Interviewer: What surface does this minibinder cover on its target, a hemerythrin-like domain-containing protein?

The target sequence is MTQILPLAGVEFLDDATRPPPVALENVTEEQRQPGLHLRMVHDHLRHNMRTLGKLIERAKAGSVTAAQIEAETSELAIVANYRRFGNLCGQHCQIVNTHHSIEDYAIFPALAEQGEAFRKIADRLRAEHVVVHELLVRLVDALNTLAADPTPTNFETTLTIYHALERVLLSHLGYEEDAMGDALGYFSIGA

The starting binder is SLTRHRRRVIRKLARVVARFAEDFRAENGRPMNDADFAFLRAFLRTFYSRRIIRNAHALYFRNAQ

Computed backbone of the complex, before any changes:
Amino acid sequence: MTQILPLAGVEFLDDATRPPPVALENVTEEQRQPGLHLRMVHDHLRHNMRTLGKLIERAKAGSVTAAQIEAETSELAIVANYRRFGNLCGQHCQIVNTHHSIEDYAIFPALAEQGEAFRKIADRLRAEHVVVHELLVRLVDALNTLAADPTPTNFETTLTIYHALERVLLSHLGYEEDAMGDALGYFSIGA
Amino acid sequence: SLTRHRRRVIRKLARVVARFAEDFRAENGRPMNDADFAFLRAFLRTFYSRRIIRNAHALYFRNAQ
């Protein structure tokens, strides 16, 4: 039986309850550039997430080769020497957490200043960060357990958490781009 | 004015750096070192220019003395 206990207690949010993006009028090409840059940074997070999943699946299959590990690690550009299960998530989690911390501390407060609709969006994005952080913590713990004891059960636990995190993070990144991307340039958030 | 806006952003970002450093210490049981600050500066580039980041860090370190 695939265990569902790895996700017990996670307070998942319903995507259908997200405050809708605010339509901004007369956004200039220059004003779109900060949001496009955010998307580019998010694309790196998406690539890192996908690479981590490939490494877990290949290790489960016992098919990871030195050449494949090297190629997959190079696609995960920000985890330069990450090659073992105990270390698969460490750099990715630090990167995601740092990105979200900057947003929580600096960006979302500035977005919230622009009006009630943007405050609701900022509050929702911050709440989604809490869920992502919880799943990242659980994934790190699961990968450490897996590295110490690579059983079929521990692989399934790790993949269960990984797939939940993948779904939640990718959905979150897309919503953030839609709801905040143009606002960054429109309201001169950041600099 | 643009200068007044830039100064405000720098002051706010310096406080963000301080908050990040405080939370880092609580989470990791040690202060941030030079490599940790370099890592933070790289991710601040998502939203801020090099000039703003440099000036905010300079302000943070001046206030910490």

Designer: It covers a mostly helical patch, including target residues His37, Leu38, Val41 and a stretch from Gln94 to Glu113, along with the tail ending at Ala191. Every structure and binding effect we discuss is computed, not measured.

Interviewer: Each round mutates the working design, the best binder so far. What happens with Val16→Ala and Phe47→Ile?

Designer: Val16, in helix 1, touches target Tyr105 and Ala106. Phe47, in helix 2, sits among target Leu38, His99, Ile102, Glu103, Ile107 and Leu184, with a backbone hydrogen bond to Ala191. The pair ranks far worse. Ala16 keeps its partners, but Ile47 retains only Ile107, and binder Ser49 loses its hydrogen bonds to Ala191. An underfilled pocket seems likely, though neither mutation is isolated.

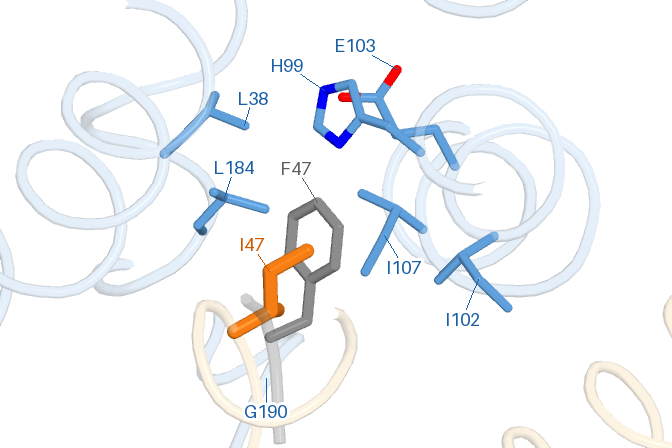
Phe47→Ile is shown near target Leu38, His99 and Ile107, with the old side chain gray, the new one orange and target residues blue. Dashes in these pictures mark polar contacts in a single prediction; the discussion ignores those that don't recur across predictions.

Interviewer: What about Phe20→His?

Designer: Phe20, in helix 1, lies against target Thr98, Ser101 and Tyr105. The variant is a far poorer predicted binder. Histidine keeps Thr98 and hydrogen-bonds to Ser101 but loses Tyr105, suggesting that a polar bond cannot replace hydrophobic packing here.

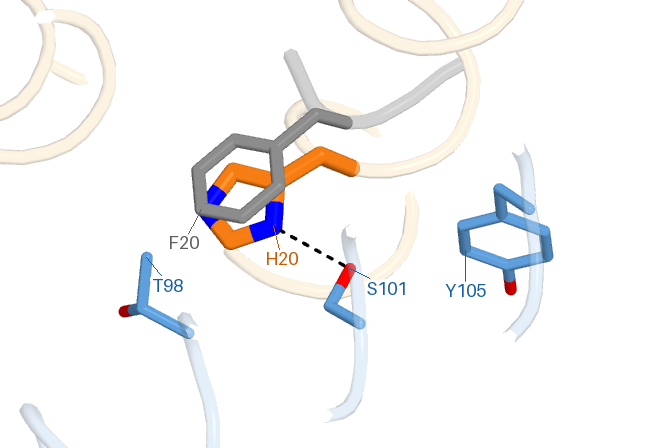
Phe20→His is shown with target Thr98, Ser101 and Tyr105.

Interviewer: And Tyr48→Ile with Ser49→Leu?

Designer: In the loop after helix 2, Tyr48 contacts target Ile107, Gly190 and Ala191, while Ser49 hydrogen-bonds to Ala191. This ranks much worse, with no reliable placement of the binder. The loop may help anchor the target's tail.

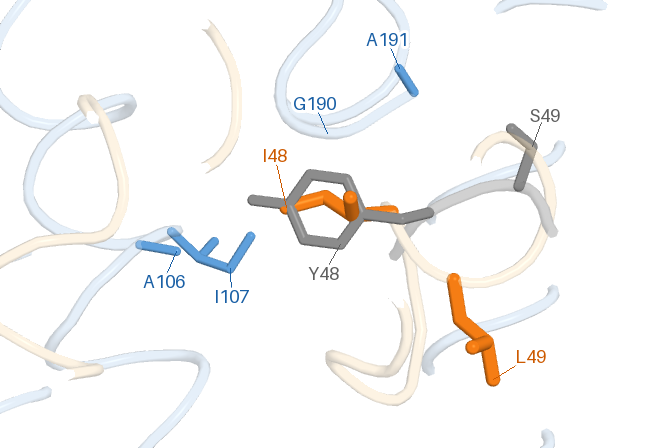
Tyr48→Ile and Ser49→Leu are overlaid on the working design's pose near target Ile107, Gly190 and Ala191.

Interviewer: How does Thr46→Ser fare?

Designer: Thr46, in helix 2, rests on target Val41. Serine ranks far worse. It only grazes target His37, Val41 and His99, so threonine's extra methyl group probably supplies useful packing.

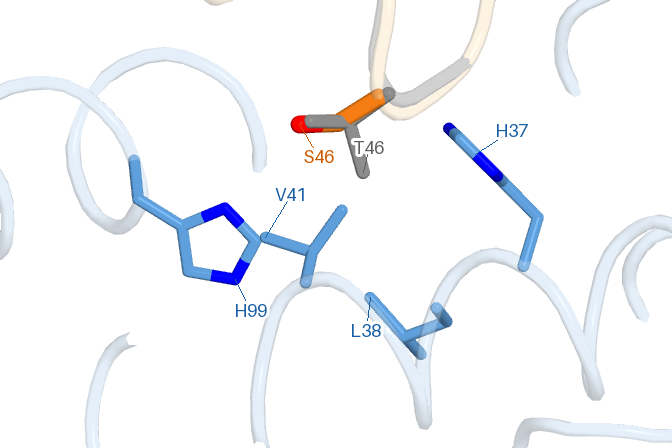
Thr46→Ser is shown with target His37, Leu38, Val41 and His99.

Interviewer: What of Asp23→Arg, Leu44→Val and Ser49→Phe together?

Designer: Asp23, in helix 1, hydrogen-bonds to target Tyr105; Leu44, in helix 2, touches target Ile102; and Ser49 holds target Ala191. The result is a much poorer predicted binder. Its position on the target is uncertain, so contacts cannot tell us which change does the damage.

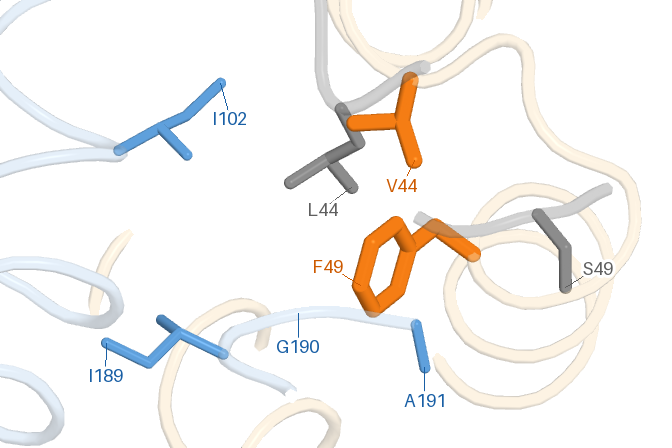
Ser49→Phe and Leu44→Val are overlaid on the working design's pose near target Ile102 and Ala191.

Interviewer: And Val9→Ser with Ser49→Val?

Designer: Val9, in helix 1, just brushes target Gly190, and Ser49 has its bonds to target Ala191. The pair ranks far worse, without a dependable pose. Position 49 may suit a small polar residue, but each hydrophobic replacement comes with other mutations.

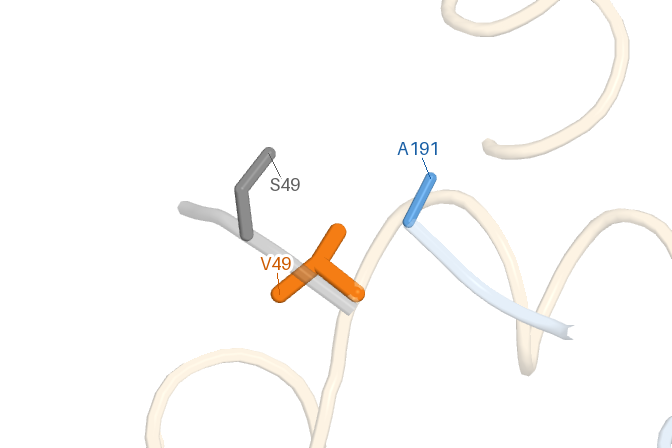
Ser49→Val is overlaid on the working design's pose beside target Ala191.

Interviewer: What do Phe24→His and Ile52→Val do?

Designer: Phe24 has no lasting target contact, and Ile52, in helix 3, only skims target Ala191. This ranks better and becomes the working design. Val52 settles against Ala191, while binder His5 gains target Ser188 and binder Phe20 gains target Ile102. The binder may sit a little differently, though neither mutation can take sole credit.

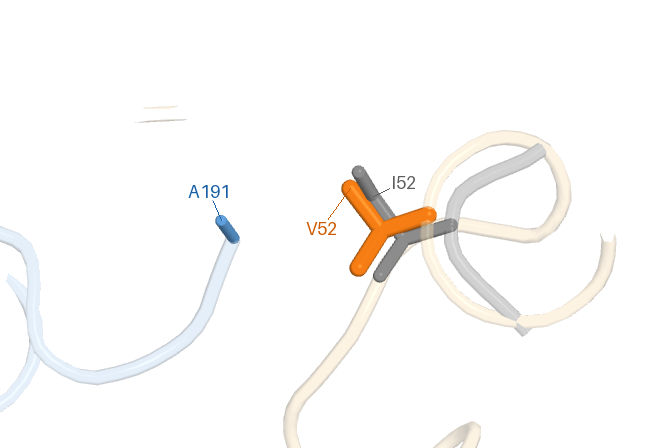
Ile52→Val is shown beside target Ala191.

Interviewer: How about Arg6→Gln, Val52→Ile and Phe61→Glu?

Designer: Arg6 in helix 1 and Phe61 in helix 3 make no consistent target contact; Val52 touches target Ala191. This is a better predicted binder, and all three mutations carry forward. The restored Ile52 also meets Ala191, while binder Ser49 loses one hydrogen bond to it. The contacts do not explain the gain.

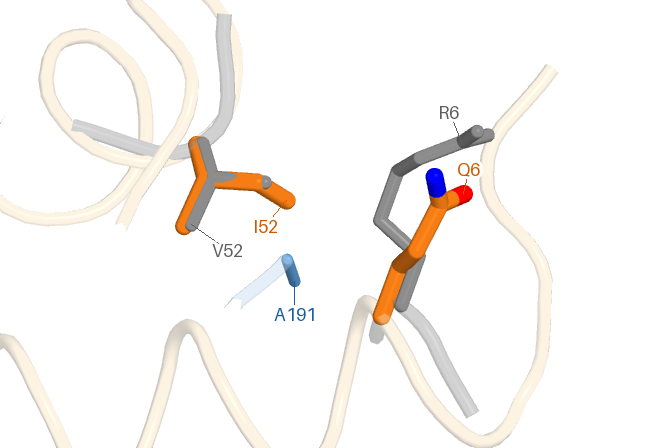
Val52→Ile and Arg6→Gln are shown with target Ala191.

Interviewer: What happens with Lys12→Tyr and Val16→Phe?

Designer: In helix 1, Lys12 forms a salt bridge with target Glu113, and Val16 meets target Tyr105 and Ala106. The round ranks far worse. Tyr12 hardly reaches Glu113. Phe16 contacts target Ser101, Ile102 and Tyr105, while binder Phe20 loses the first two. Both the missing charge pair and crowding between the rings could contribute.

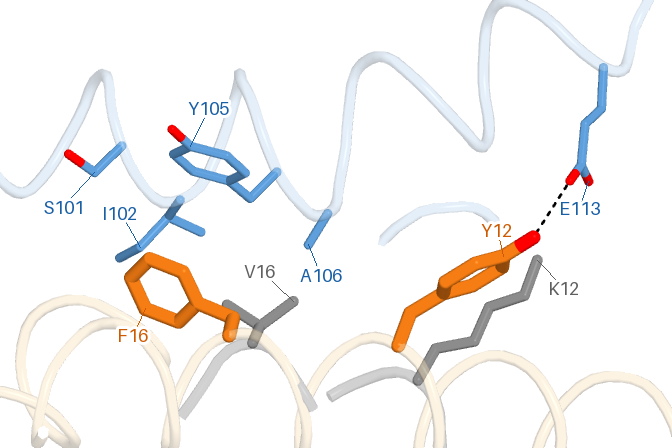
Val16→Phe and Lys12→Tyr are shown with target Ser101, Ile102, Tyr105 and Glu113.

Interviewer: And Val16→Lys, Phe47→Tyr and Tyr48→Phe?

Designer: Val16 lies on target Tyr105 and Ala106, Phe47 fills its pocket, and Tyr48 spans target Ile107 and the tail. Together these changes make a far poorer predicted binder, with no trustworthy pose. Burying a charge or hydroxyl could be costly, as could removing Tyr48's hydroxyl.

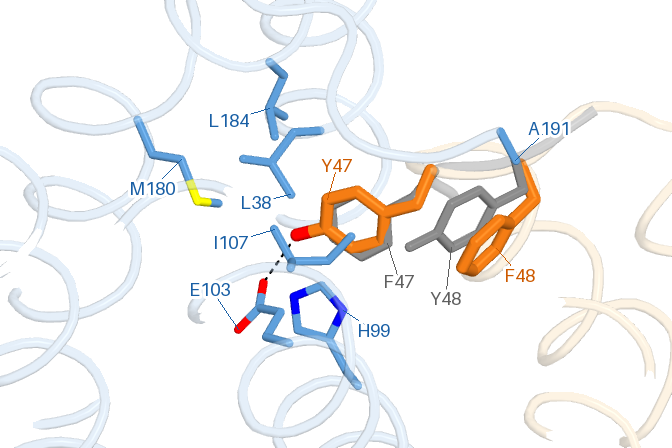
Phe47→Tyr and Tyr48→Phe are shown with target Leu38, His99, Ile107 and Leu184.

Interviewer: What about Phe43→Ile?

Designer: Phe43, in helix 2, contacts target Ile95 and Thr98. Isoleucine ranks better and joins the working design. It keeps both partners and adds target His99 and Ile102, while binder Arg45 regains a backbone hydrogen bond to target His37. The smaller, branched side chain may let the helix nestle closer.

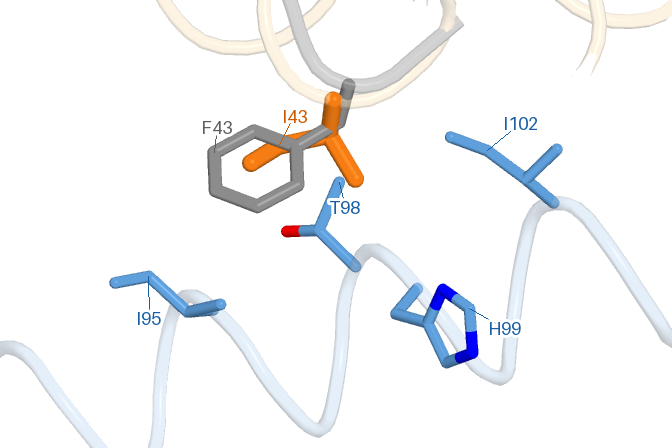
Phe43→Ile is shown with target Ile95, Thr98, His99 and Ile102.

Interviewer: And Phe47→Leu on its own?

Designer: Phe47 occupies the pocket that includes target Leu38, Ile107 and Leu184. With leucine, the design ranks far worse and cannot be placed reliably. Hydrophobicity alone appears insufficient; the pocket probably needs the ring's size and flat shape.

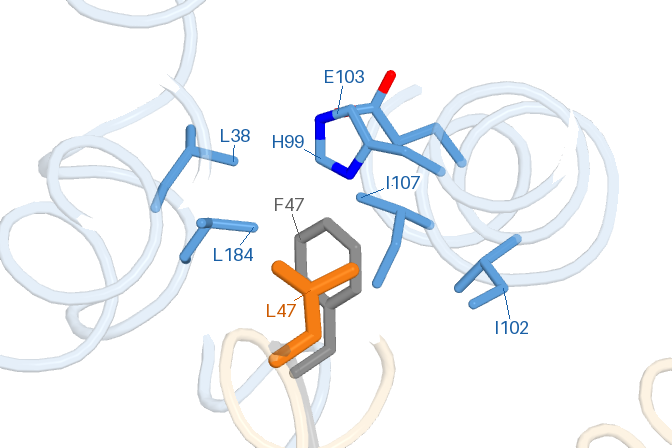
Phe47→Leu is shown with target Leu38, His99, Ile107 and Leu184.

Interviewer: How does Phe20→Ile compare?

Designer: Phe20 now touches target Thr98, Ser101, Ile102 and Tyr105. The ranking is essentially unchanged, so phenylalanine stays. Isoleucine keeps all but Thr98, although a salt bridge from binder Arg8 to target Glu113 and some packing on the tail disappear. Set beside histidine, this suggests that position 20 needs a hydrophobic group more than a ring.

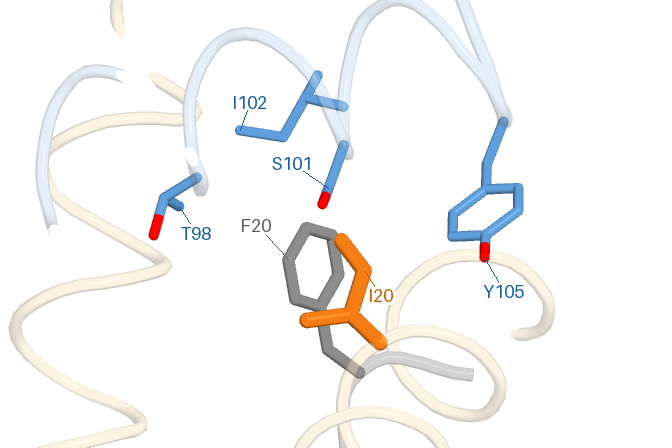
Phe20→Ile is shown with target Thr98, Ser101, Ile102 and Tyr105.

Interviewer: What comes of Asp23→Gly with Phe39→Ile?

Designer: Asp23 bonds to target Tyr105, and Phe39, in helix 2, covers target Gln94, Ile95 and Thr98. This is a poorer predicted binder. Gly23 has no stable partner, and Ile39 only grazes Gln94. Either loss could matter, and glycine may also loosen the helix.

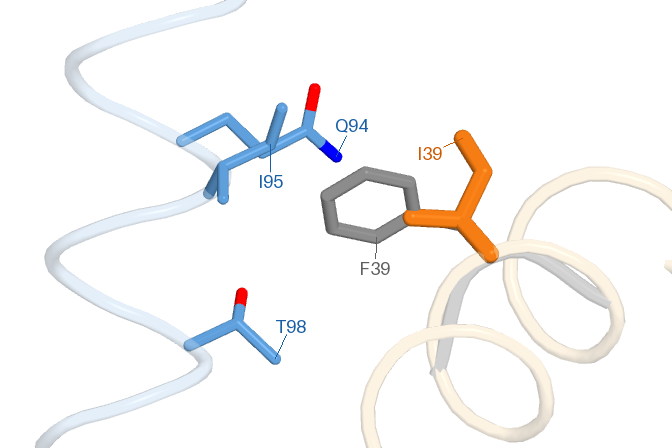
Phe39→Ile is shown with target Gln94, Ile95 and Thr98.

Interviewer: And His5→Thr, Ile43→Gln and Ile52→Thr?

Designer: His5, in helix 1, touches target Ser188 and hydrogen-bonds to its backbone. Ile43 meets target Ile95, Thr98, His99 and Ile102, and Ile52 meets target Ala191. The variant ranks about level and is not kept. Thr5 loses contact and Gln43 retains only Thr98, but Thr52 hydrogen-bonds to Ala191's backbone, perhaps offsetting the losses.

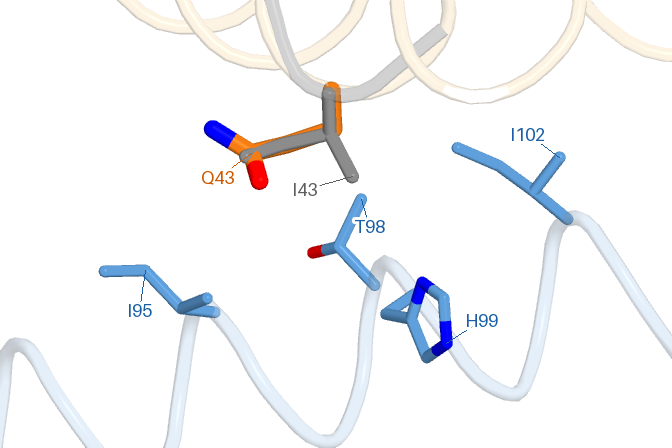
Ile43→Gln is shown with target Ile95, Thr98, His99 and Ile102.

Interviewer: What about Asp23→Phe?

Designer: Asp23 has its hydrogen bond to target Tyr105. Phenylalanine ranks worse. It finds no steady partner, which suggests that a carboxylate accepting a bond from tyrosine's hydroxyl is worth more here than hydrophobic bulk.

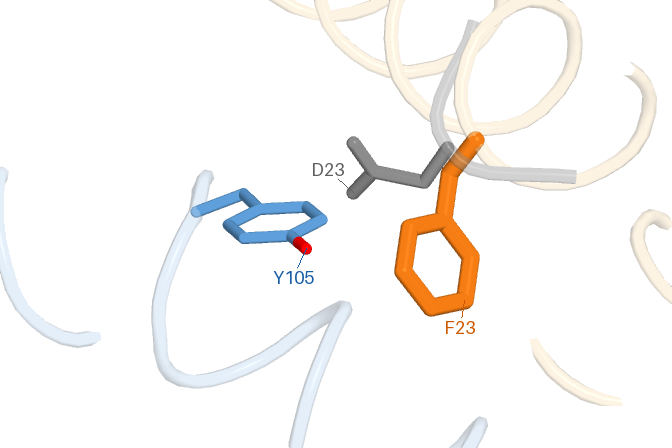
Asp23→Phe is shown beside target Tyr105.

Interviewer: How do His5→Arg, Phe39→Ala and Asn55→Asp fare?

Designer: His5 engages target Ser188, Phe39 covers target Gln94, Ile95 and Thr98, and Asn55, in helix 3, has no regular target contact. The combination is a poorer predicted binder. Arg5 keeps only the hydrogen bond, Ala39 and Asp55 make no lasting contact, and binder Val9, Val16 and Leu40 each lose packing. Removing Phe39's ring is a plausible cause, though never isolated.

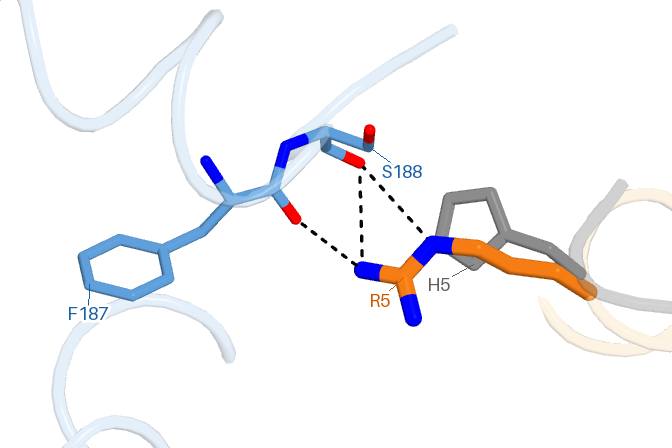
His5→Arg is shown with target Phe187 and Ser188.

Interviewer: Which design ranks best overall?

Designer: The one from round eleven, carrying Arg6→Gln, Phe24→His, Phe43→Ile and Phe61→Glu. It is a far better predicted binder than the start, with a confidently modelled interface.

Its sequence is SLTRHQRRVIRKLARVVARFAEDHRAENGRPMNDADFAFLRAILRTFYSRRIIRNAHALYERNAQ

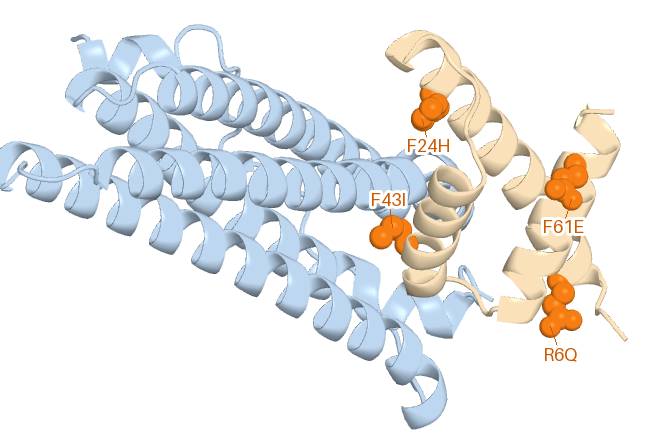
The final complex shows the target in pale blue and the binder in pale orange, with side chains that differ from the start as orange spheres.

Interviewer: What does this target want from a binder?

Designer: The predictions favor phenylalanine at binder position 47, threonine at 46 against target Val41, and a hydrophobic residue at 20 beside target Tyr105. At 43 they prefer isoleucine to phenylalanine, though glutamine is tolerated alongside other changes. They also favor aspartate at 23 to hydrogen-bond with Tyr105.

With less certainty, because the evidence comes from combined mutations, they favor keeping binder Phe39 for packing, a compact Val16, Lys12 opposite target Glu113, and binder Tyr48 and Ser49 along the target's tail. They argue against aliphatic replacements at 47, histidine at 20, serine at 46 and, more tentatively, bulk at 16 or hydrophobic side chains at 49.